The target is the ribonuclease P protein component from Porphyromonas.

Target sequence: MSKATFPKSQRLYLNSHKERVFSSRTGFVAYPFKVVYACGKEVDMLAPVELLVSVPKKRLKHAVDRNLVKRRTKEAYRLHKNELLAQAEKSFGLLVAFLYIGDGISSYSAIEQGVKKALRKLTEVCRSLERKEETE

Starting minibinder: SEEEEEDDRRRRRRIKRIKKPLYELFYPDELEKLIKEFGGNPDKVKEYLEKKKKEIKEEVDDIIEDVFDDDDDN

Modelled complex:
């Protein structure tokens, strides 16, 4: 497999797309993350999945620590995202926010396990949306 | 400036649209479990909920600031 990437098209950066996610009322916990998401139906999606990672100052006081957690999370995402991307491409796509809720600086292993759990649950969301579209 | 005032109004409207939905995703909705945990003591349940509401509000404010005000990945 070639080097895993996280190109800008896979990043959730447009304010209108961020607003769609944060107004969705739809999410779940995959510790150390609260995952919030929205279906990309009728959205001009930049990629099958658009992701942001947020680490609130209440969780980690120092910017260097917040950036460390963000980098670890993005690295785990790069390594494990492919099944979700393939499934989301068959559906409407997903707008996703990983919100850090950990106590202190989580290890890479803990972050990776949370990311993998989140990706498995999001993949099932996409499969559920595909089944719904097929019966309509 | 006029541009700064319009940006502030746009920011306030955005925050208004997302703050309540995001808050609701963090708010516990299992009152019976909380009552069981605190032995049915309504004062302890009330104290816990008020503390939790404050913590969630602060966390939501932090998330909004992180996501909309200083994202290095844009």
């Amino acid at each position: 497999m070639s080097k895993a990437t996280f190109p800008k098209s896979q990043r959730l950066y447009l304010n209108s797309h961020k607003e769609r996610v944060f107004s969705s009322r739809t999410g779940f916990v995959a510790y150390p993350f609260k995952v919030v998401y929205a279906c990309g139906k009728e959205v001009d999606m930049l990629a099958p999945v658009e992701l942001l990672v947020s680490v609130p100052k209440k969780r980690l006081k120092h910017a260097v620590d917040r950036n460390l957690v963000k980098r670890r999370t993005k690295e785990a995402y790069r390594l494990h995202k492919n099944e979700l991307l393939a499934q989301a491409e068959k559906s409407f796509g997903l707008l996703v926010a990983f919100l850090y809720i950990g106590d202190g600086i989580s290890s890479y292993s803990a972050i990776e396990q949370g990311v993998k759990k989140a990706l498995r649950k999001l993949t099932e969301v996409c499969r559920s949306l595909e089944r719904k579209e097929e019966t309509e | 400036s006029e541009e700064e005032e319009e940006d502030d109004r746009r920011r306030r409207r955005r925050i208004k649209r997302i703050k309540k939905p995001l808050y609701e995703l963090f708010y516990p909705d299992e009152l019976e479990k909380l009552i069981k945990e605190f032995g049915g003591n309504p004062d302890k349940v009330k104290e816990y909920l008020e503390k939790k509401k404050k913590e969630i509000k602060e966390e939501v404010d932090d998330i909004i600031e992180d996501v909309f005000d200083d994202d290095d990945d844009n």

All structures and binding effects here are predictions from computer-built interfaces, and none has been measured.

## Mutant 1

The binder takes I18->M, L25->F and D62->A. I18 rests against target E19 and F22, L25 against target R25, T26 and V36, and D62 against target P56 while hydrogen bonding to the K58 backbone.

Adding these substitutions should make binding weaker, so the starting design remains the running best. M18 keeps the same partners, F25 also reaches target G27 and K34, and A62 loses the hydrogen bond. The larger ring may fit poorly despite touching more, but no single change can be blamed.

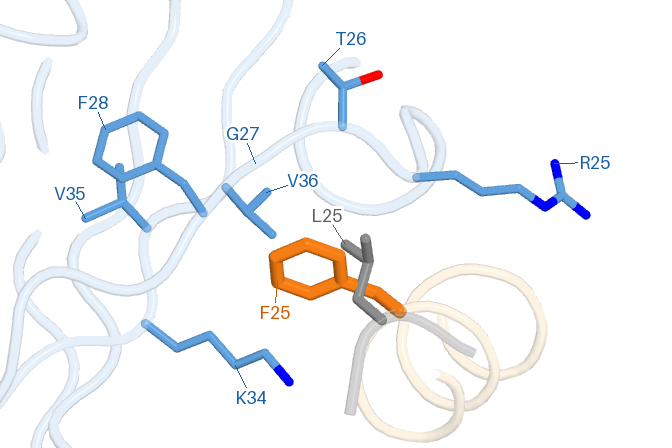
L25->F near target R25, T26, K34 and V36, with the old side chain gray, the new one orange and target residues blue. Dashes in these pictures mark polar contacts in a single prediction; the description keeps to bonds found in a majority of the models.

## Mutant 2

Next come P21->Y and E59->D. Binder P21 lies against target S23 and R25, and binder E59 forms a salt bridge with target R59.

For this pair and the target, the prediction is unfavorable. Both new residues keep those contacts, but binder R17 loses its salt bridge to target E19. The shorter aspartate might need a small shift of the binder to reach its partner.

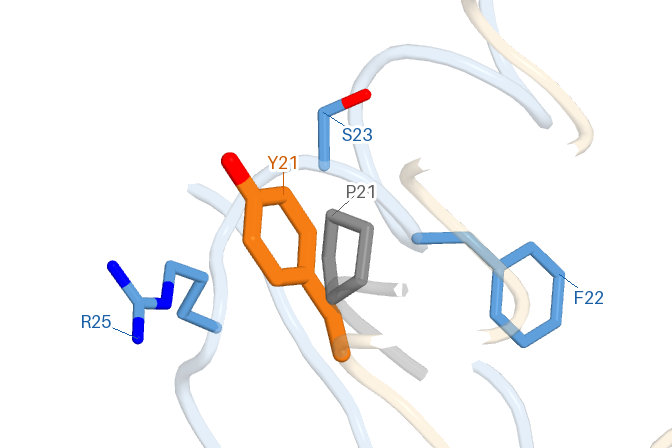
P21->Y beside target F22, S23 and R25.

## Mutant 3

This mutant combines R14->M, P21->Y and P28->M in the binder's first helix. R14 touches target E19 and pairs with its charge, P21 meets target S23 and R25, and P28 has no lasting contact.

Were the binder to take on all three, the predicted result would be improved binding. They carry forward as the running best.

M14 still touches target E19 without the salt bridge, Y21 keeps proline's partners, and M28 stays off the target. Binder D29 gains a salt bridge to target K34. Removing two prolines may steady the helix, though the credit can't be divided.

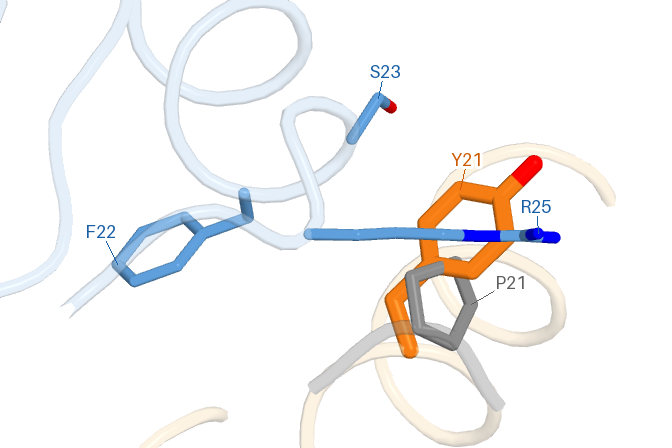
P21->Y with target F22, S23 and R25.

## Mutant 4

The second helix gets E59->I, D62->E and F68->V. E59 touches target P56 and pairs with R59, D62 contacts the target's P56 to K58 loop, and F68 leans on target K18.

I'd call this set a heavy loser for predicted binding. E62 adds a backbone hydrogen bond to target K57, but I59 gives up the salt bridge and V68 only grazes target K18. Losing a polar partner for that basic loop and a large ring together is a plausible cause.

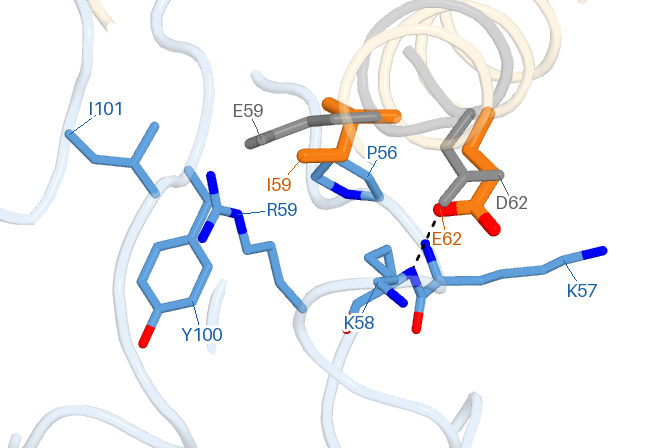
D62->E and E59->I along target P56, K57, K58 and R59.

## Mutant 5

E24->A, D62->S and E65->Q each remove an acid from the binder. E24 brushes target R25, D62 hydrogen bonds to the target K58 backbone, and E65 pairs with target K57.

This variant's modelled binding falls far short of the running best. S62 bonds to the target backbone at K57 and K58, but A24 loses contact and Q65 hardly reaches K57. Shedding three negative charges at once may be costly against such a basic surface.

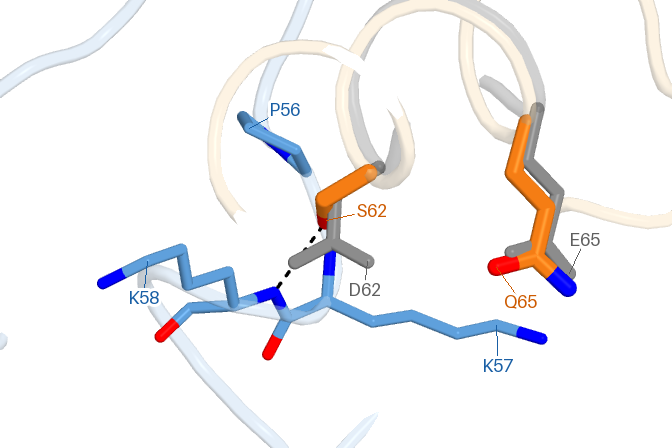
D62->S and E65->Q near target P56, K57 and K58.

## Mutant 6

Here the substitutions are R11->M and F68->P. Binder R11 just reaches target N15, while F68 sits against target K18.

Incorporating them is expected to reduce affinity sharply. No reliable bound arrangement emerges, so there are no new contacts to read. I suspect the proline, which removes the ring and a backbone NH that the helix normally uses.

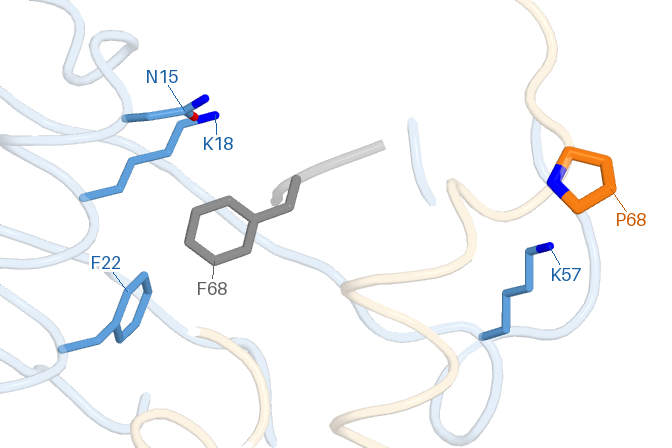
F68->P overlaid on the earlier design's pose, near target N15, K18 and F22.

## Mutant 7

Y21->E is paired with F68->V. The binder's tyrosine lies on target S23 and R25, and its phenylalanine on target K18.

Adding both should weaken binding. E21 makes a salt bridge with target R25, but V68 scarcely meets target K18, and binder V67 stops packing against that lysine too. The new charge pair apparently can't make up for two lost rings.

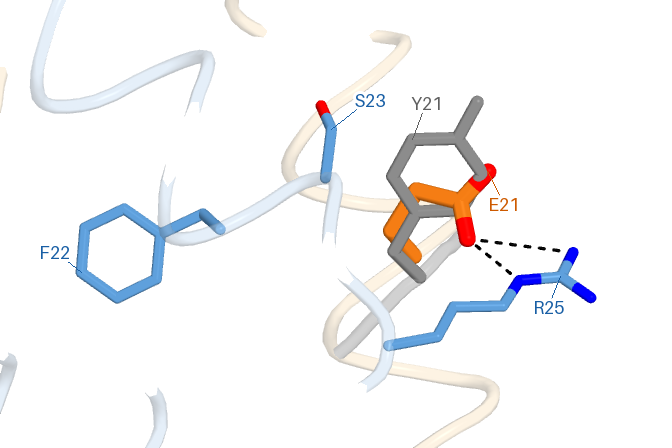
Y21->E next to target S23 and R25.

## Mutant 8

The binder receives F26->L, E59->D and F68->M. F26 nestles against target K34, L99 and I101, E59 pairs with target R59, and F68 covers target K18.

The computed effect on target binding is unfavorable. D59 pairs with both target K58 and R59, while L26 loses steady contact and M68 only skims target N15 and K18. E59->D and replacement of F68 have each appeared in weaker mutants already, so either could be responsible.

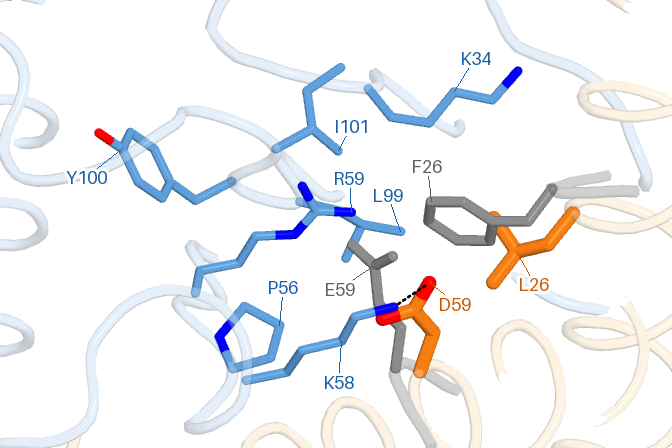
E59->D and F26->L with target K34, K58, R59, L99 and I101.

## Mutant 9

This one carries R17->E, L22->A and F26->V. Binder R17 pairs with target E19, L22 touches target F22, and F26 meets target K34, L99 and I101.

Were the binder to take these on, a large loss of binding would be expected. The complex can't be modelled with confidence. Placing an acid opposite target E19 while shrinking two hydrophobic side chains probably undermines the first helix's grip.

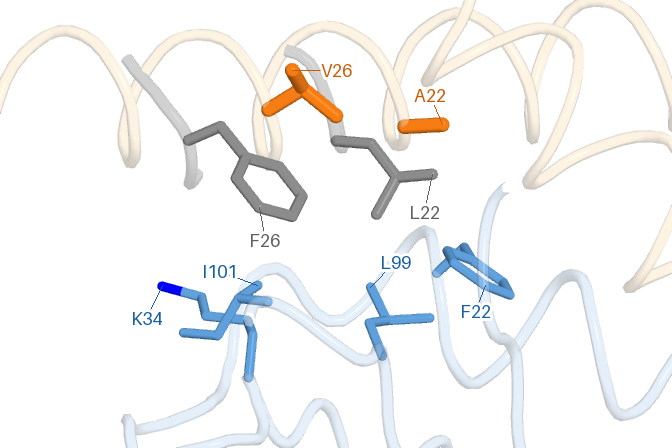
F26->V and L22->A near target F22, K34, L99 and I101.

## Mutant 10

D62->E comes with V67->N. Binder D62 sits on the target's P56 to K58 loop. V67 touches target K18, F22 and L52, and its backbone hydrogen bonds to K18.

I'd call the pair neutral for predicted binding, and the running best stays. E62 bonds to the target backbone at K57 and K58. N67 keeps the backbone bond and trades its packing for a hydrogen bond to target S54, which binder D66 stops contacting. Binder I63 and I64 now touch target F22, perhaps compensating for the valine.

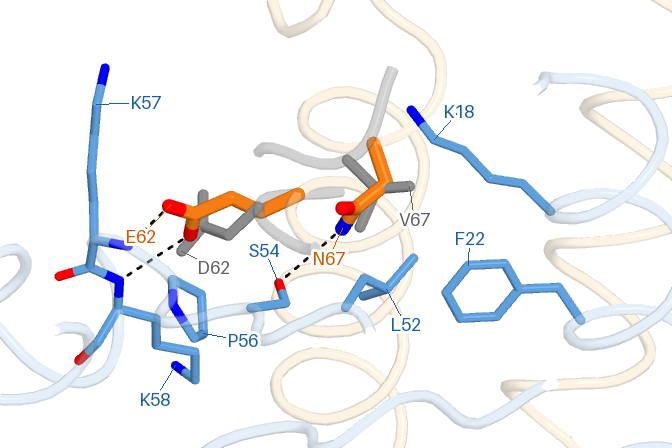
V67->N and D62->E with target K18, F22, L52, S54 and the P56 to K58 loop.

## Mutant 11

The same binder positions now get D62->S and V67->W. The aspartate bonds to the target K58 backbone, and the valine fits among target K18, F22 and L52.

This variant is predicted to underperform the running best by a wide margin. S62 still bonds to the loop. W67 touches target K18 and L52 but loses F22 and the backbone bond, and binder F68 comes off target K18. Tryptophan looks too bulky here, although D62->S also appeared in an earlier large loss.

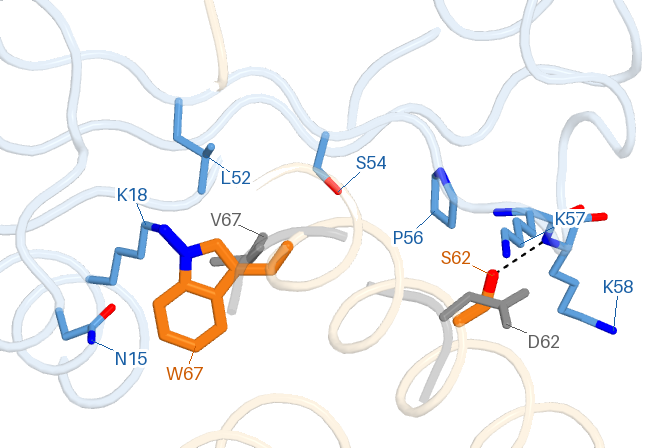
V67->W and D62->S near target K18, L52, S54, K57 and K58.

## Mutant 12

The substitutions are R17->P, D66->N and F68->D. Binder R17 pairs with target E19, and F68 rests on target K18. D66 hydrogen bonds to target S54 and the V55 backbone and forms a salt bridge with K70.

Incorporating all three should cut affinity severely. The model finds no trustworthy pose. A proline within a helix, a neutralized D66 and a charge in place of the ring could each contribute.

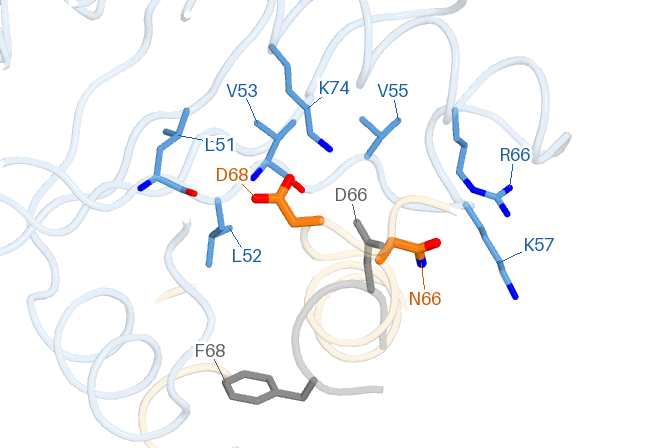
D66->N and F68->D with target L52, V53, V55, K57 and K74.

## Mutant 13

F26->L, D62->A and D71->S go in together. Binder F26 contacts target K34, L99 and I101, D62 holds the target's P56 to K58 loop, and D71 has no steady partner.

Adding them should leave binding about the same, so none is kept. L26 and S71 make no lasting contact, and A62 only brushes the loop. Binder L25 picks up target K34 and binder E65 packs against target K57. Neither the F26 ring nor the D62 hydrogen bond seems essential.

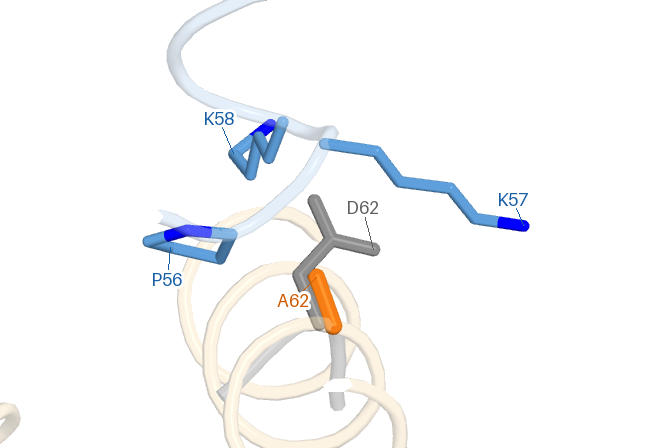
D62->A beside target P56, K57 and K58.

## Mutant 14

This mutant has L25->E and F68->Y. Binder L25 lies against target R25 and V36, and F68 against target K18.

The predicted effect on the interaction is strongly unfavorable, with no dependable pose to inspect. Glutamate may be unwelcome beside target V36, or the tyrosine hydroxyl may not fit. This pair can't distinguish the two.

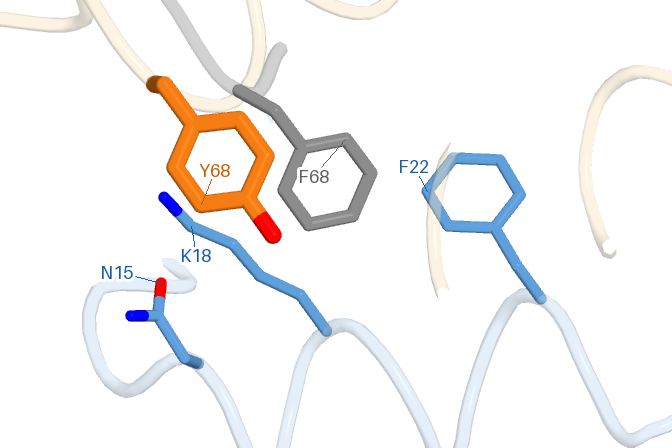
F68->Y near target N15, K18 and F22.

## Mutant 15

E58->H joins D62->E. Binder E58 only just touches target K58, while D62 bonds to that residue's backbone.

Were the binder to take on both, no real change in binding would be expected, and they are set aside. H58 has no steady contact, and E62 bonds to the target backbone at K57 and K58. The salt bridges from binder R17 and E65 disappear, suggesting that these charge pairs matter only modestly.

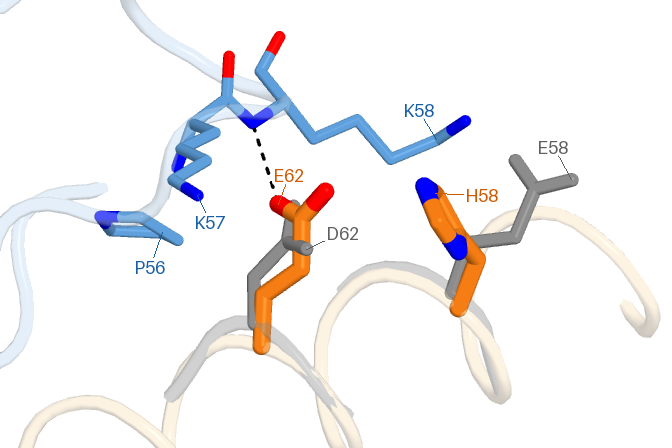
D62->E and E58->H by target P56, K57 and K58.

## Mutant 16

Now the binder takes Y21->M and D66->V. Y21 covers target S23 and R25, and D66 links target S54, V55 and K70.

I'd call this a loser for modelled binding. M21 keeps the tyrosine's partners, whereas V66 makes no steady contact. Valine can supply neither the hydrogen bonds nor the charge, which makes it the likelier cause.

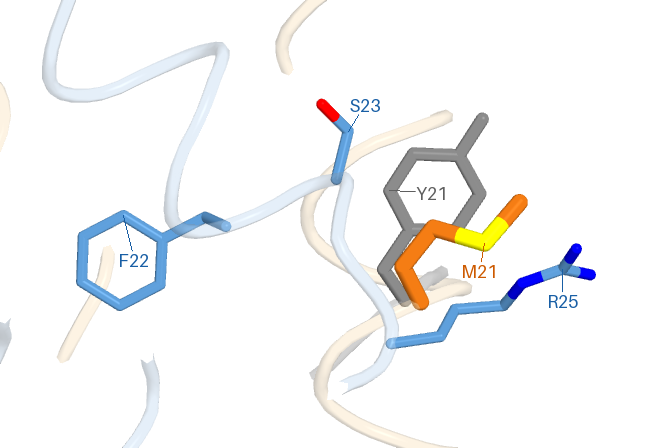
Y21->M against target S23 and R25.

## Mutant 17

E59->H is combined with D62->A. Binder E59 touches target P56 and pairs with R59, and D62 touches target P56 and K57 and bonds to the K58 backbone.

This variant's predicted binding outperforms the running best, and both substitutions carry forward. H59 lies against target K58 and R59 and hydrogen bonds to R59, while A62 fits against P56 and K58. Binder E58 and D66 gain packing on the same loop. Since D62->A brought no gain in earlier combinations, I suspect the histidine, possibly helped by the room alanine leaves.

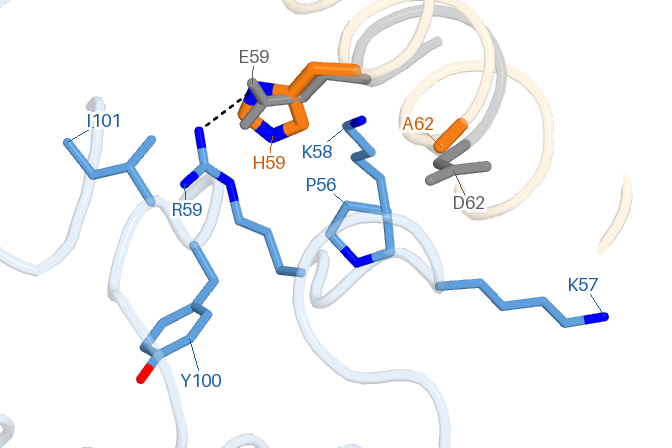
E59->H and D62->A along target P56, K57, K58 and R59.

## Mutant 18

The substitutions here are L22->K, V67->W and F68->E. All three original binder residues touch target F22. V67 and F68 also meet target K18, and V67 reaches L52.

Incorporating the set is predicted to reduce affinity greatly, and no convincing pose remains. Two charges and an oversized ring probably spoil the hydrophobic cluster around target F22.

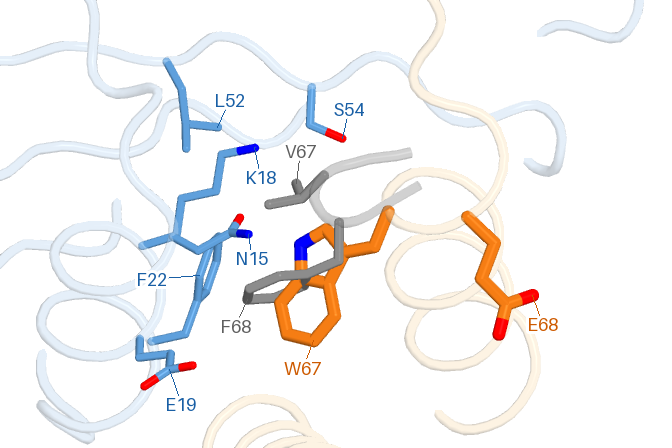
V67->W and F68->E overlaid on the earlier design's pose, near target K18, F22, L52 and S54.

## What the target wants

The overall best is mutant 17, carrying R14->M, P21->Y, P28->M, E59->H and D62->A. Its modelled interface is confident, and it is predicted to bind far better than the starting design.

Final sequence: SEEEEEDDRRRRRMIKRIKKYLYELFYMDELEKLIKEFGGNPDKVKEYLEKKKKEIKEHVDAIIEDVFDDDDDN

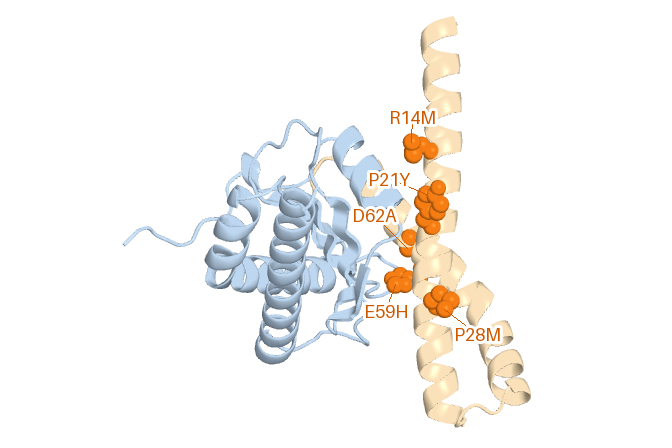
The final complex, with the target pale blue, the binder pale orange and the side chains changed from the start as orange spheres.

The predictions favor hydrophobic side chains at binder I18, L22, I63, V67 and F68, covering target K18, F22, L52 and L99. Keep phenylalanine at 68, since every mutant replacing it fares worse, though always with other changes alongside. Position 67 appears to accept a compact residue, even asparagine, but not tryptophan.

On the polar side, they favor aspartate at binder 66 for target S54, V55 and K70, and histidine at 59 with alanine at 62 against the target's P56 to R59 loop. Position 62 also tolerates aspartate or glutamate, while serine appears only in large losses. In the first helix, tyrosine at 21 and leucine at 25 suit target R25, and F26 covers target L99 and I101 but seems replaceable.

The things to avoid are new prolines in the helices, charges in the hydrophobic positions, and removing several acids at once. An extra salt bridge alone is no reason to expect tighter binding.